# Designing a minibinder for a HIT family protein

The target is a histidine triad (HIT) family protein from the Terrabacteria group.

Target sequence: MISHAPVGYLCPFCRNIRTGAGEHPLEIIYRDADVFVKLNPKWRPSNPGSVLVVPVRHYENIFDLPVELGVPIQRAARAAALAMKSAFGCQGVSTRQHNEPAGNQDVWHYHVHGIPRWHGDDYYRQSGTMAPTEDVRRRADQLREAWPLGS

Starting binder: GLSKEELDAADDALDEYILMMMANIFKYYEQQLKESLGKNDEEELKHYQSKMAELLSDYEQFERLREERIARR

This is the structural model for those sequences.
């Protein structure tokens, strides 16, 4: 199996989850032993507040990921979708997962996108844009508050 | 809640993480551009040129937003 990560790849998701004692990244909404969920800093303008569901351990893509992690990943994606509907009032949720460069993977650590959707949002004709950092933080706060118990 | 200083520090830390992510993606695209040229693969070269242009546009937008936030302190 071919790795697409450059030599010496500094995985941003691994770094994100390994923050030092005493500080907690405010963009992370949920964390357990298997997965964490965070805000994406880049959203399509009509779909703000998109999230990433990320295994805590480093697996590059769908071919590396242990099948057993499918359950906790799906559970977290479902919880994130419920939180989005409650916090953002979206009318639907899309999930997407990308593998390898031809599959539009940009970060060499498996992750599932959760995207809030509205009727007429024209999602497939938009491009993502960088979100203001304080908006990422505020949306993370909203999703934490709305996070379903016992998911 | 968090004090103004704590929120500012948290936003600065998030900025640093985003910049690290962009730098890693830049290194990857740079490597792929070099490899595509060495192979004379015109379609692959065009693909990574487009991805690099997108990344540079993202970086410019990010820096503009970041500068505006810092200026308001």
């Amino acid at each position: 199996m071919i790795s697409h990560a450059p030599v010496g790849y500094l995985c941003p998701f691994c770094r994100n989850i390994r923050t030092g004692a005493g500080e907690h990244p405010l963009e992370i909404i949920y964390r357990d032993a298997d997965v964490f969920v965070k805000l994406n800093p880049k959203w399509r303008p009509s779909n703000p507040g998109s999230v990433l569901v990320v295994p805590v351990r480093h697996y590059e893509n769908i071919f590396d990921l242990p099948v057993e992690l499918g359950v906790p990943i799906q559970r977290a994606a479902r919880a994130a979708a419920l939180a989005m509907k409650s916090a953002f009032g979206c009318q639907g949720v899309s999930t997407r997962q990308h593998n390898e460069p031809a599959g539009n993977q940009d970060v060499w650590h498996y992750h599932v996108h959760g995207i809030p959707r509205w009727h007429g949002d024209d999602y497939y004709r938009q491009s993502g844009t960088m979100a203001p950092t304080e908006d990422v933080r505020r949306r993370a706060d909203q999703l934490r508050e709305a996070w379903p118990l016992g998911s | 809640g968090l004090s103004k200083e704590e929120l500012d520090a948290a936003d600065d830390a998030l900025d640093e993480y985003i910049l690290m992510m962009m730098a890693n993606i830049f290194k990857y695209y740079e490597q792929q551009l070099k490899e595509s040229l060495g192979k004379n693969d015109e379609e692959e070269l065009k693909h990574y040129q487009s991805k690099m242009a997108e990344l540079l546009s993202d970086y410019e937008q990010f820096e503009r937003l970041r500068e505006e936030r810092i200026a308001r302190r």

All structures and effects on binding described here are predicted by computation, and none has been measured.

## Round 1: D11Y

What happens when Asp11, in the binder's first helix, becomes tyrosine?

Prediction: D11Y is predicted to stabilize the complex greatly, and this design becomes the incumbent, the best so far. Asp11 rests on the target's Thr133 and forms a salt bridge with its Arg137. Tyrosine gives up the charge pairing but packs against both residues and also reaches target Leu26 and Glu134. Broad coverage by a ring seems to be worth more here than the salt bridge. Elsewhere, binder Tyr29 gains packing with target Asp106 and binder Lys51 a hydrogen bond to target Asn104, while binder Leu14 loses target Val136.

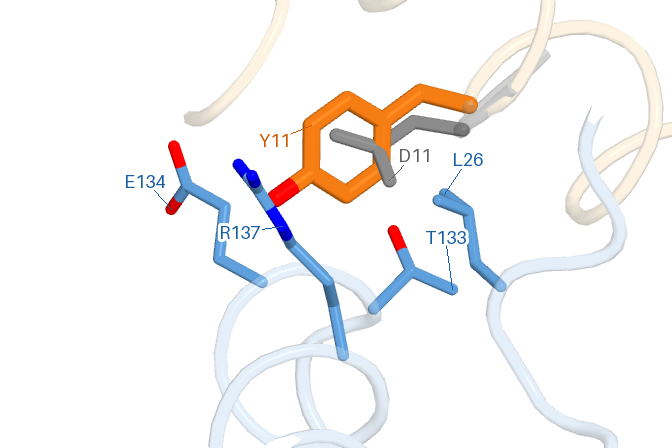
D11Y, with the old side chain in gray, the new one in orange, and target Leu26, Thr133, Glu134 and Arg137 in blue. In every panel, a dashed line is a polar contact in that particular model; the description keeps to bonds found in a majority of the models.

## Round 2: L2S/I18V

How does the binder fare with serine in its opening loop and valine in its first helix?

Prediction: L2S/I18V is predicted to be harmful, so the incumbent stays. Binder Leu2 lies against target His24, whereas the small, polar serine finds no lasting partner. Val18 keeps the isoleucine's contact with target Pro41. Binder Tyr11 gains a hydrogen bond to target Arg137 and binder Leu14 regains target Val136, but these do not compensate. The lost loop contact is a plausible cause, though this round cannot separate the changes.

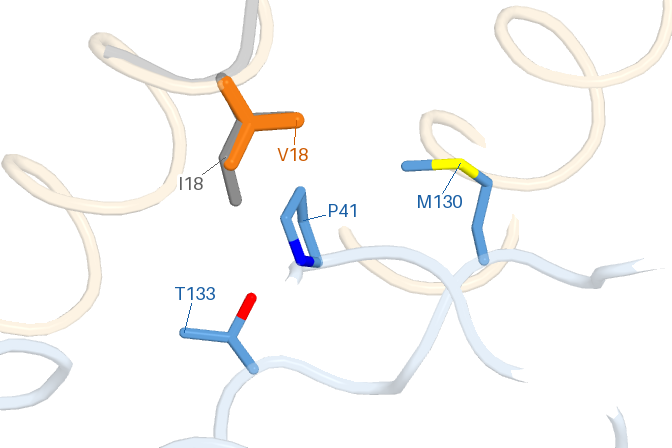
I18V beside target Pro41, Met130 and Thr133.

## Round 3: I25W

What does a tryptophan in place of Ile25 do for the first helix?

Prediction: I25W is predicted to be harmless but no improvement, and it is not kept. Ile25 only grazes target Asp106 and Val107. Tryptophan packs against Val107 and hydrogen bonds to the Asp106 backbone. However, binder Tyr29 loses its hydrogen bond and packing with that aspartate, and binder Lys51 loses its bond to target Asn104. The gains and losses appear to cancel.

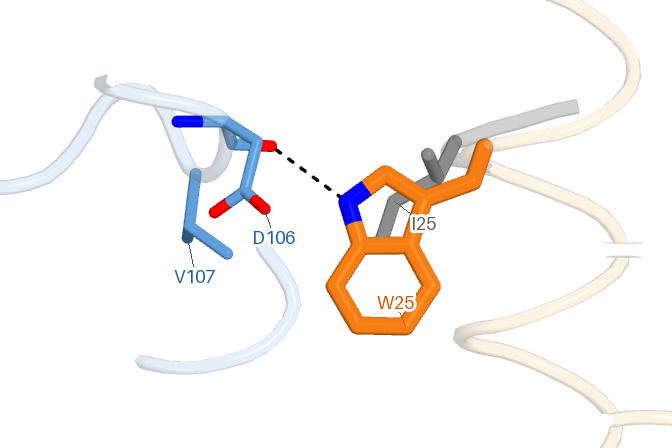
I25W beside target Asp106 and Val107.

## Round 4: I18V/R72Q

What if valine at position 18 comes with glutamine near the end of the second helix?

Prediction: The modelled stability is about unchanged by I18V/R72Q, and the incumbent remains. Val18 again meets target Pro41, and binder Tyr11 again gains a hydrogen bond to target Arg137. Gln72 drops the arginine's salt bridge to target Glu134, so that bridge looks dispensable. Valine's acceptability here also points toward L2S as the problem in round 2.

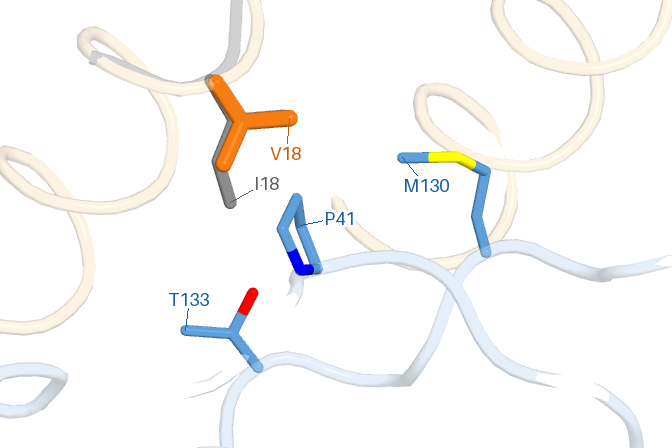
I18V with target Pro41, Met130 and Thr133 around it.

## Round 5: L7D/I18L

How does the first helix take an aspartate at position 7 and a leucine at position 18?

Prediction: L7D/I18L is predicted to destabilize the complex and is discarded. Asp7 replaces leucine's packing against target Arg137 with a salt bridge, while Leu18 still touches target Pro41. Binder Tyr11 gains a hydrogen bond to Arg137, and target Thr133 bonds to binder Arg69 instead of binder Asp15. As in round 1, packing against this arginine may be worth more than pairing with its charge, although I18L could share the blame.

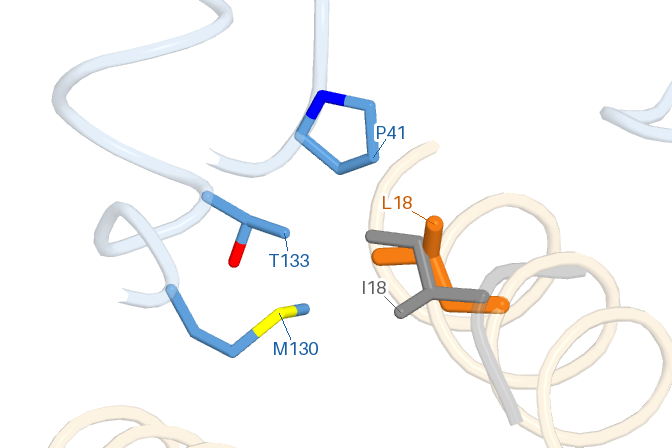
I18L near target Pro41, Met130 and Thr133.

## Round 6: M20F/N24Q

What follows from placing phenylalanine and glutamine one turn apart in the first helix?

Prediction: M20F/N24Q is predicted to be helpful, and both changes join D11Y in the new incumbent. Phe20 keeps methionine's contacts with target Pro12 and Arg15 and adds target Leu10. Gln24 trades asparagine's hydrogen bond to the Leu10 backbone for packing against Leu10 and Pro12. Farther along, binder Ile25 settles against target Val107, and binder Gln31 against target Pro6. Larger side chains probably cover this mostly nonpolar patch better, but neither change can be credited alone.

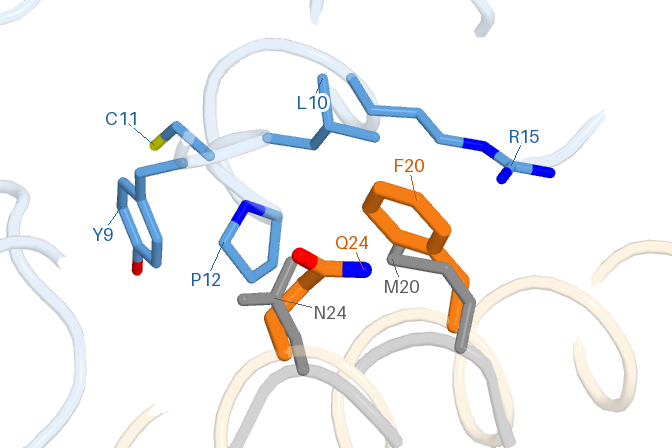
M20F/N24Q with target Tyr9, Leu10, Cys11, Pro12 and Arg15.

## Round 7: A13D

What is the effect of giving position 13 in the first helix a negative charge?

Prediction: A13D comes out neutral for predicted binding and is not carried forward. Alanine touches target Ala21, and aspartate touches both that residue and target Gly22. The carboxylate gains no hydrogen bond or salt bridge with the target, which may be why its extra reach brings nothing.

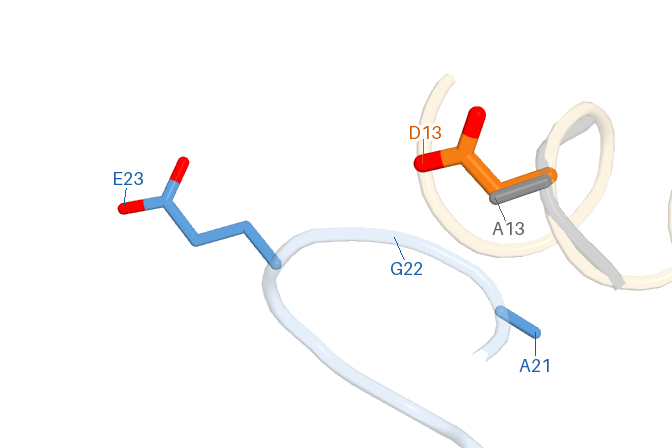
A13D next to target Ala21, Gly22 and Glu23.

## Round 8: M21L

How does the complex respond when Met21, midway along the first helix, becomes leucine?

Prediction: M21L is predicted to be very harmful, and the incumbent stands. Binder Met21 contacts both Pro12 and Pro41 of the target. With leucine, no reliable bound arrangement emerges, so its contacts are unknown. A slender, flexible methionine may fit between the prolines in a way that a shorter, branched side chain cannot, despite their similar hydrophobic character.

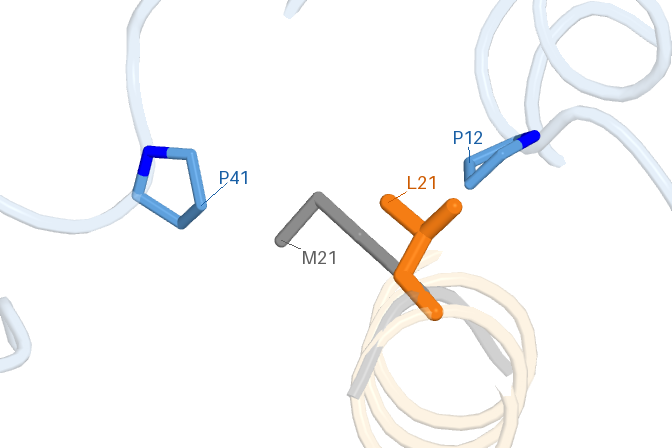
M21L laid onto the incumbent's pose, with target Pro12 and Pro41.

## Round 9: L65H

What does histidine do in place of Leu65 in the second helix?

Prediction: L65H is predicted to be harmless, without displacing the incumbent. Both side chains lie against target Pro132, and histidine adds a hydrogen bond to the backbone of target Met130. A polar group must shed water to form such a bond, which may offset the gain.

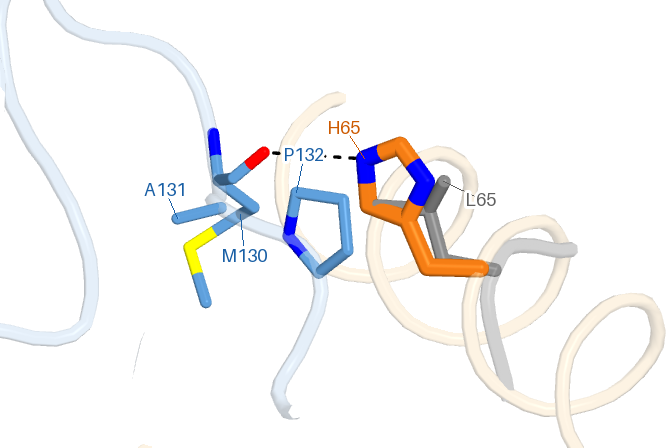
L65H alongside target Met130, Ala131 and Pro132.

## Round 10: Q31S

What comes of shortening Gln31 in the first helix to serine?

Prediction: Q31S makes no appreciable difference to predicted stability and is set aside. Glutamine packs against target Pro6, which serine only brushes. Meanwhile, binder Gln24 picks up a hydrogen bond to the backbone of target Leu10. Either the proline contact contributes little or the new bond makes up for it.

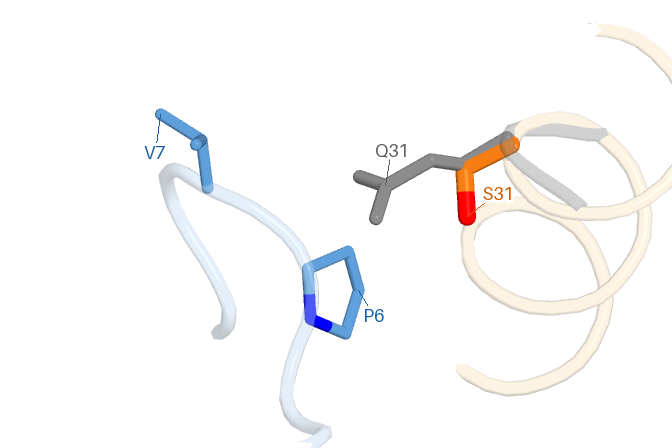
Q31S near target Pro6 and Val7.

## Round 11: L14K/Y17V

How do lysine and valine fare on neighbouring turns of the first helix?

Prediction: L14K/Y17V is predicted to destabilize the complex severely and is rejected. In the incumbent, Leu14 nestles among target Leu26, Glu27 and Thr133. Binder Tyr17 packs against target Pro12 and Asn16 and hydrogen bonds to the Pro12 backbone. The variant cannot be placed on the target with confidence. Burying a charge and removing a large ring could each be costly, and their shares are unknown.

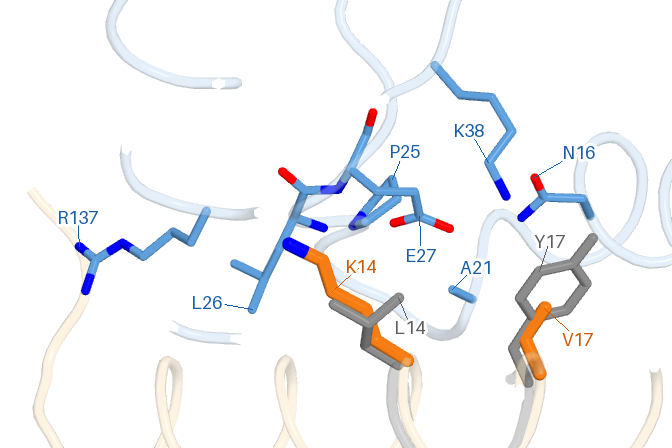
L14K/Y17V laid onto the incumbent's pose, with target residues including Asn16, Leu26, Glu27 and Lys38.

## Round 12: M22L/L65H

What happens when histidine at position 65 is paired with leucine at position 22 in the first helix?

Prediction: Together, M22L/L65H are predicted to be harmless, and the incumbent is retained. Leu22 loses methionine's contact with target Met130. His65 again bonds to that residue's backbone and rests on target Pro132. Since L65H alone is neutral, the contact made by binder Met22 seems to matter little.

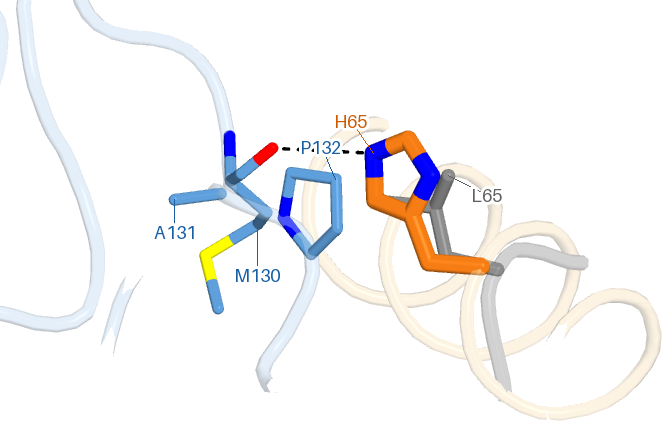
L65H with target Met130, Ala131 and Pro132.

## Round 13: Y29R/L65H

And if the same histidine is paired with arginine at position 29 in the first helix?

Prediction: Y29R/L65H is predicted to be strongly harmful, so neither change is kept. In the incumbent, Tyr29 packs against target Asp106 and hydrogen bonds to it, while binder Leu65 touches target Pro132. The variant has no dependable binding geometry to inspect. Because L65H is tolerated in earlier rounds, suspicion falls on Y29R.

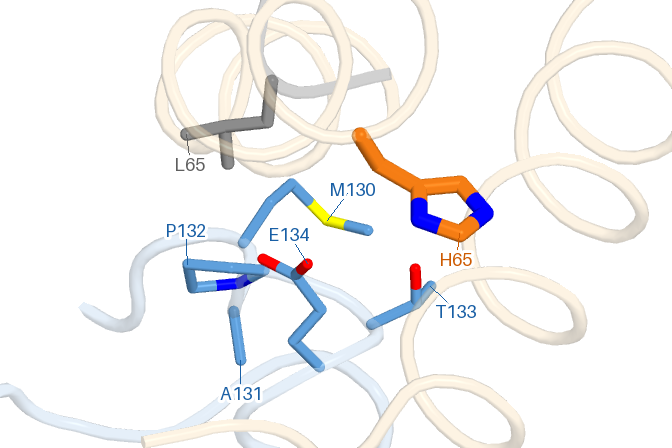
L65H laid onto the incumbent's pose, with the target stretch from Met130 to Glu134.

## Round 14: Y29R

What does arginine at position 29 do by itself?

Prediction: Y29R alone is predicted to destabilize the complex greatly, enough to account for round 13, and the incumbent holds. Arginine might seem a natural partner for target Asp106, yet again no convincing complex is modelled. The tyrosine probably supplies a rigid packing surface and a well-placed hydrogen bond that a flexible, charged side chain cannot reproduce.

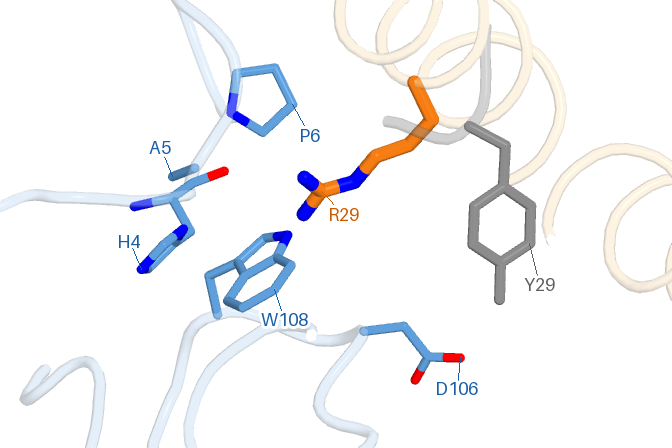
Y29R laid onto the incumbent's pose, with target His4, Ala5, Pro6, Asp106 and Trp108.

## Round 15: Q31D

How does an aspartate suit position 31 of the first helix?

Prediction: With Q31D, predicted binding stays about level, and the change is not adopted. Aspartate gives up glutamine's contact with target Pro6 and finds no steady replacement. Taken with round 10, this suggests that the interface depends little on binder position 31.

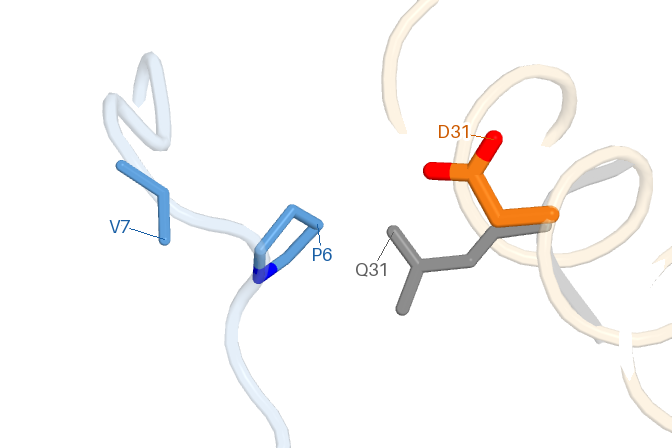
Q31D beside target Pro6 and Val7.

## Round 16: E6S/R72L

What results from serine early in the first helix and leucine late in the second?

Prediction: E6S/R72L is predicted to be very harmful and is dropped. Binder Glu6 only skims target His24, and binder Arg72 forms a salt bridge with target Glu134. The variant's position on the target is uncertain. Since round 4 loses the same bridge without evident cost, the contacts do not explain this result.

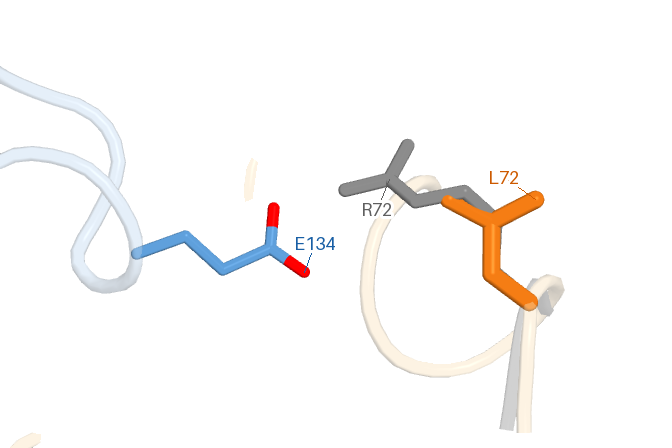
R72L laid onto the incumbent's pose, with target Glu134.

## Round 17: M22L/G38A

What do leucine at position 22 and alanine at position 38 do in the first helix?

Prediction: M22L/G38A is predicted to be harmless but brings no gain, leaving the incumbent in place. Leu22 keeps only a glancing contact with target Met130, and binder Phe62 gains packing against target Thr133. Neither glycine nor alanine at position 38 engages the target steadily. Alanine generally favors helices, but no benefit shows in this pair.

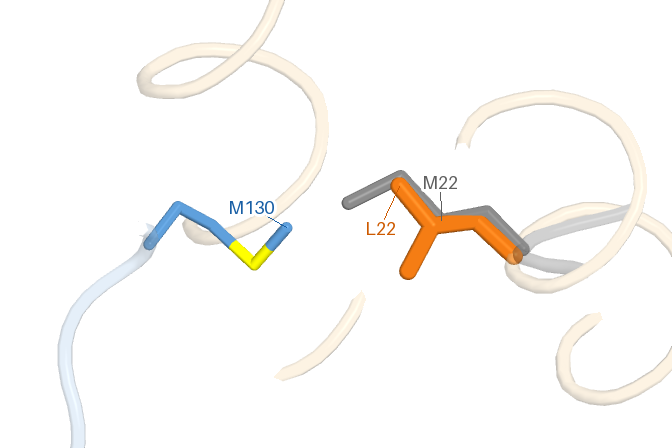
M22L next to target Met130.

## What this target wants from a binder

The best design carries D11Y/M20F/N24Q and is predicted to form a far more stable complex than the starting binder, with a confidently modelled interface.

Final binder: GLSKEELDAAYDALDEYILFMMAQIFKYYEQQLKESLGKNDEEELKHYQSKMAELLSDYEQFERLREERIARR

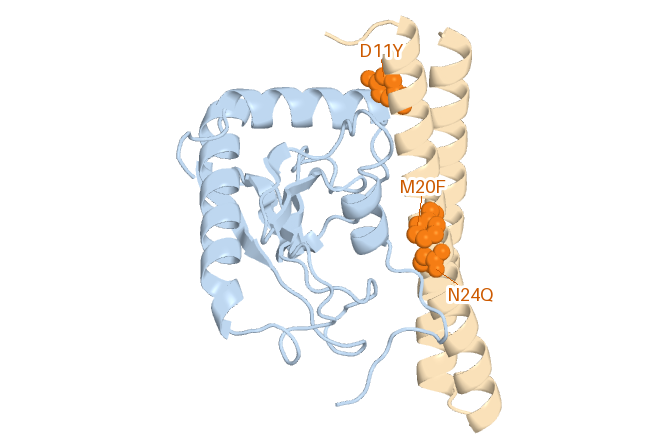
The whole final complex, with the target in pale blue, the binder in pale orange and the D11Y/M20F/N24Q side chains as orange spheres.

The predictions favor a first helix that covers the target with large, well-fitted side chains. They prefer tyrosine at binder position 11, spread over target Leu26, Thr133, Glu134 and Arg137, and the binder pair Phe20 and Gln24 over target Leu10 and Pro12. They also favor keeping the binder's flexible Met21 against target Pro12 and Pro41, and its Tyr29 against target Asp106. On evidence from paired changes only, binder Leu2, Leu7, Leu14 and Tyr17 look worth preserving too.

The second helix offers Glu54 and Asp58 to target Lys42, and Gln61 and Phe62 to target Met130, though no round tests these positions. Binder positions 13, 22, 25, 31 and 65 accept the substitutions tried without predicted gain.

The predictions argue against leucine at binder position 21, arginine at position 29, and the unexplained E6S/R72L pair. More broadly, they discourage trading a packed side chain for a charged one merely because an opposite charge lies nearby.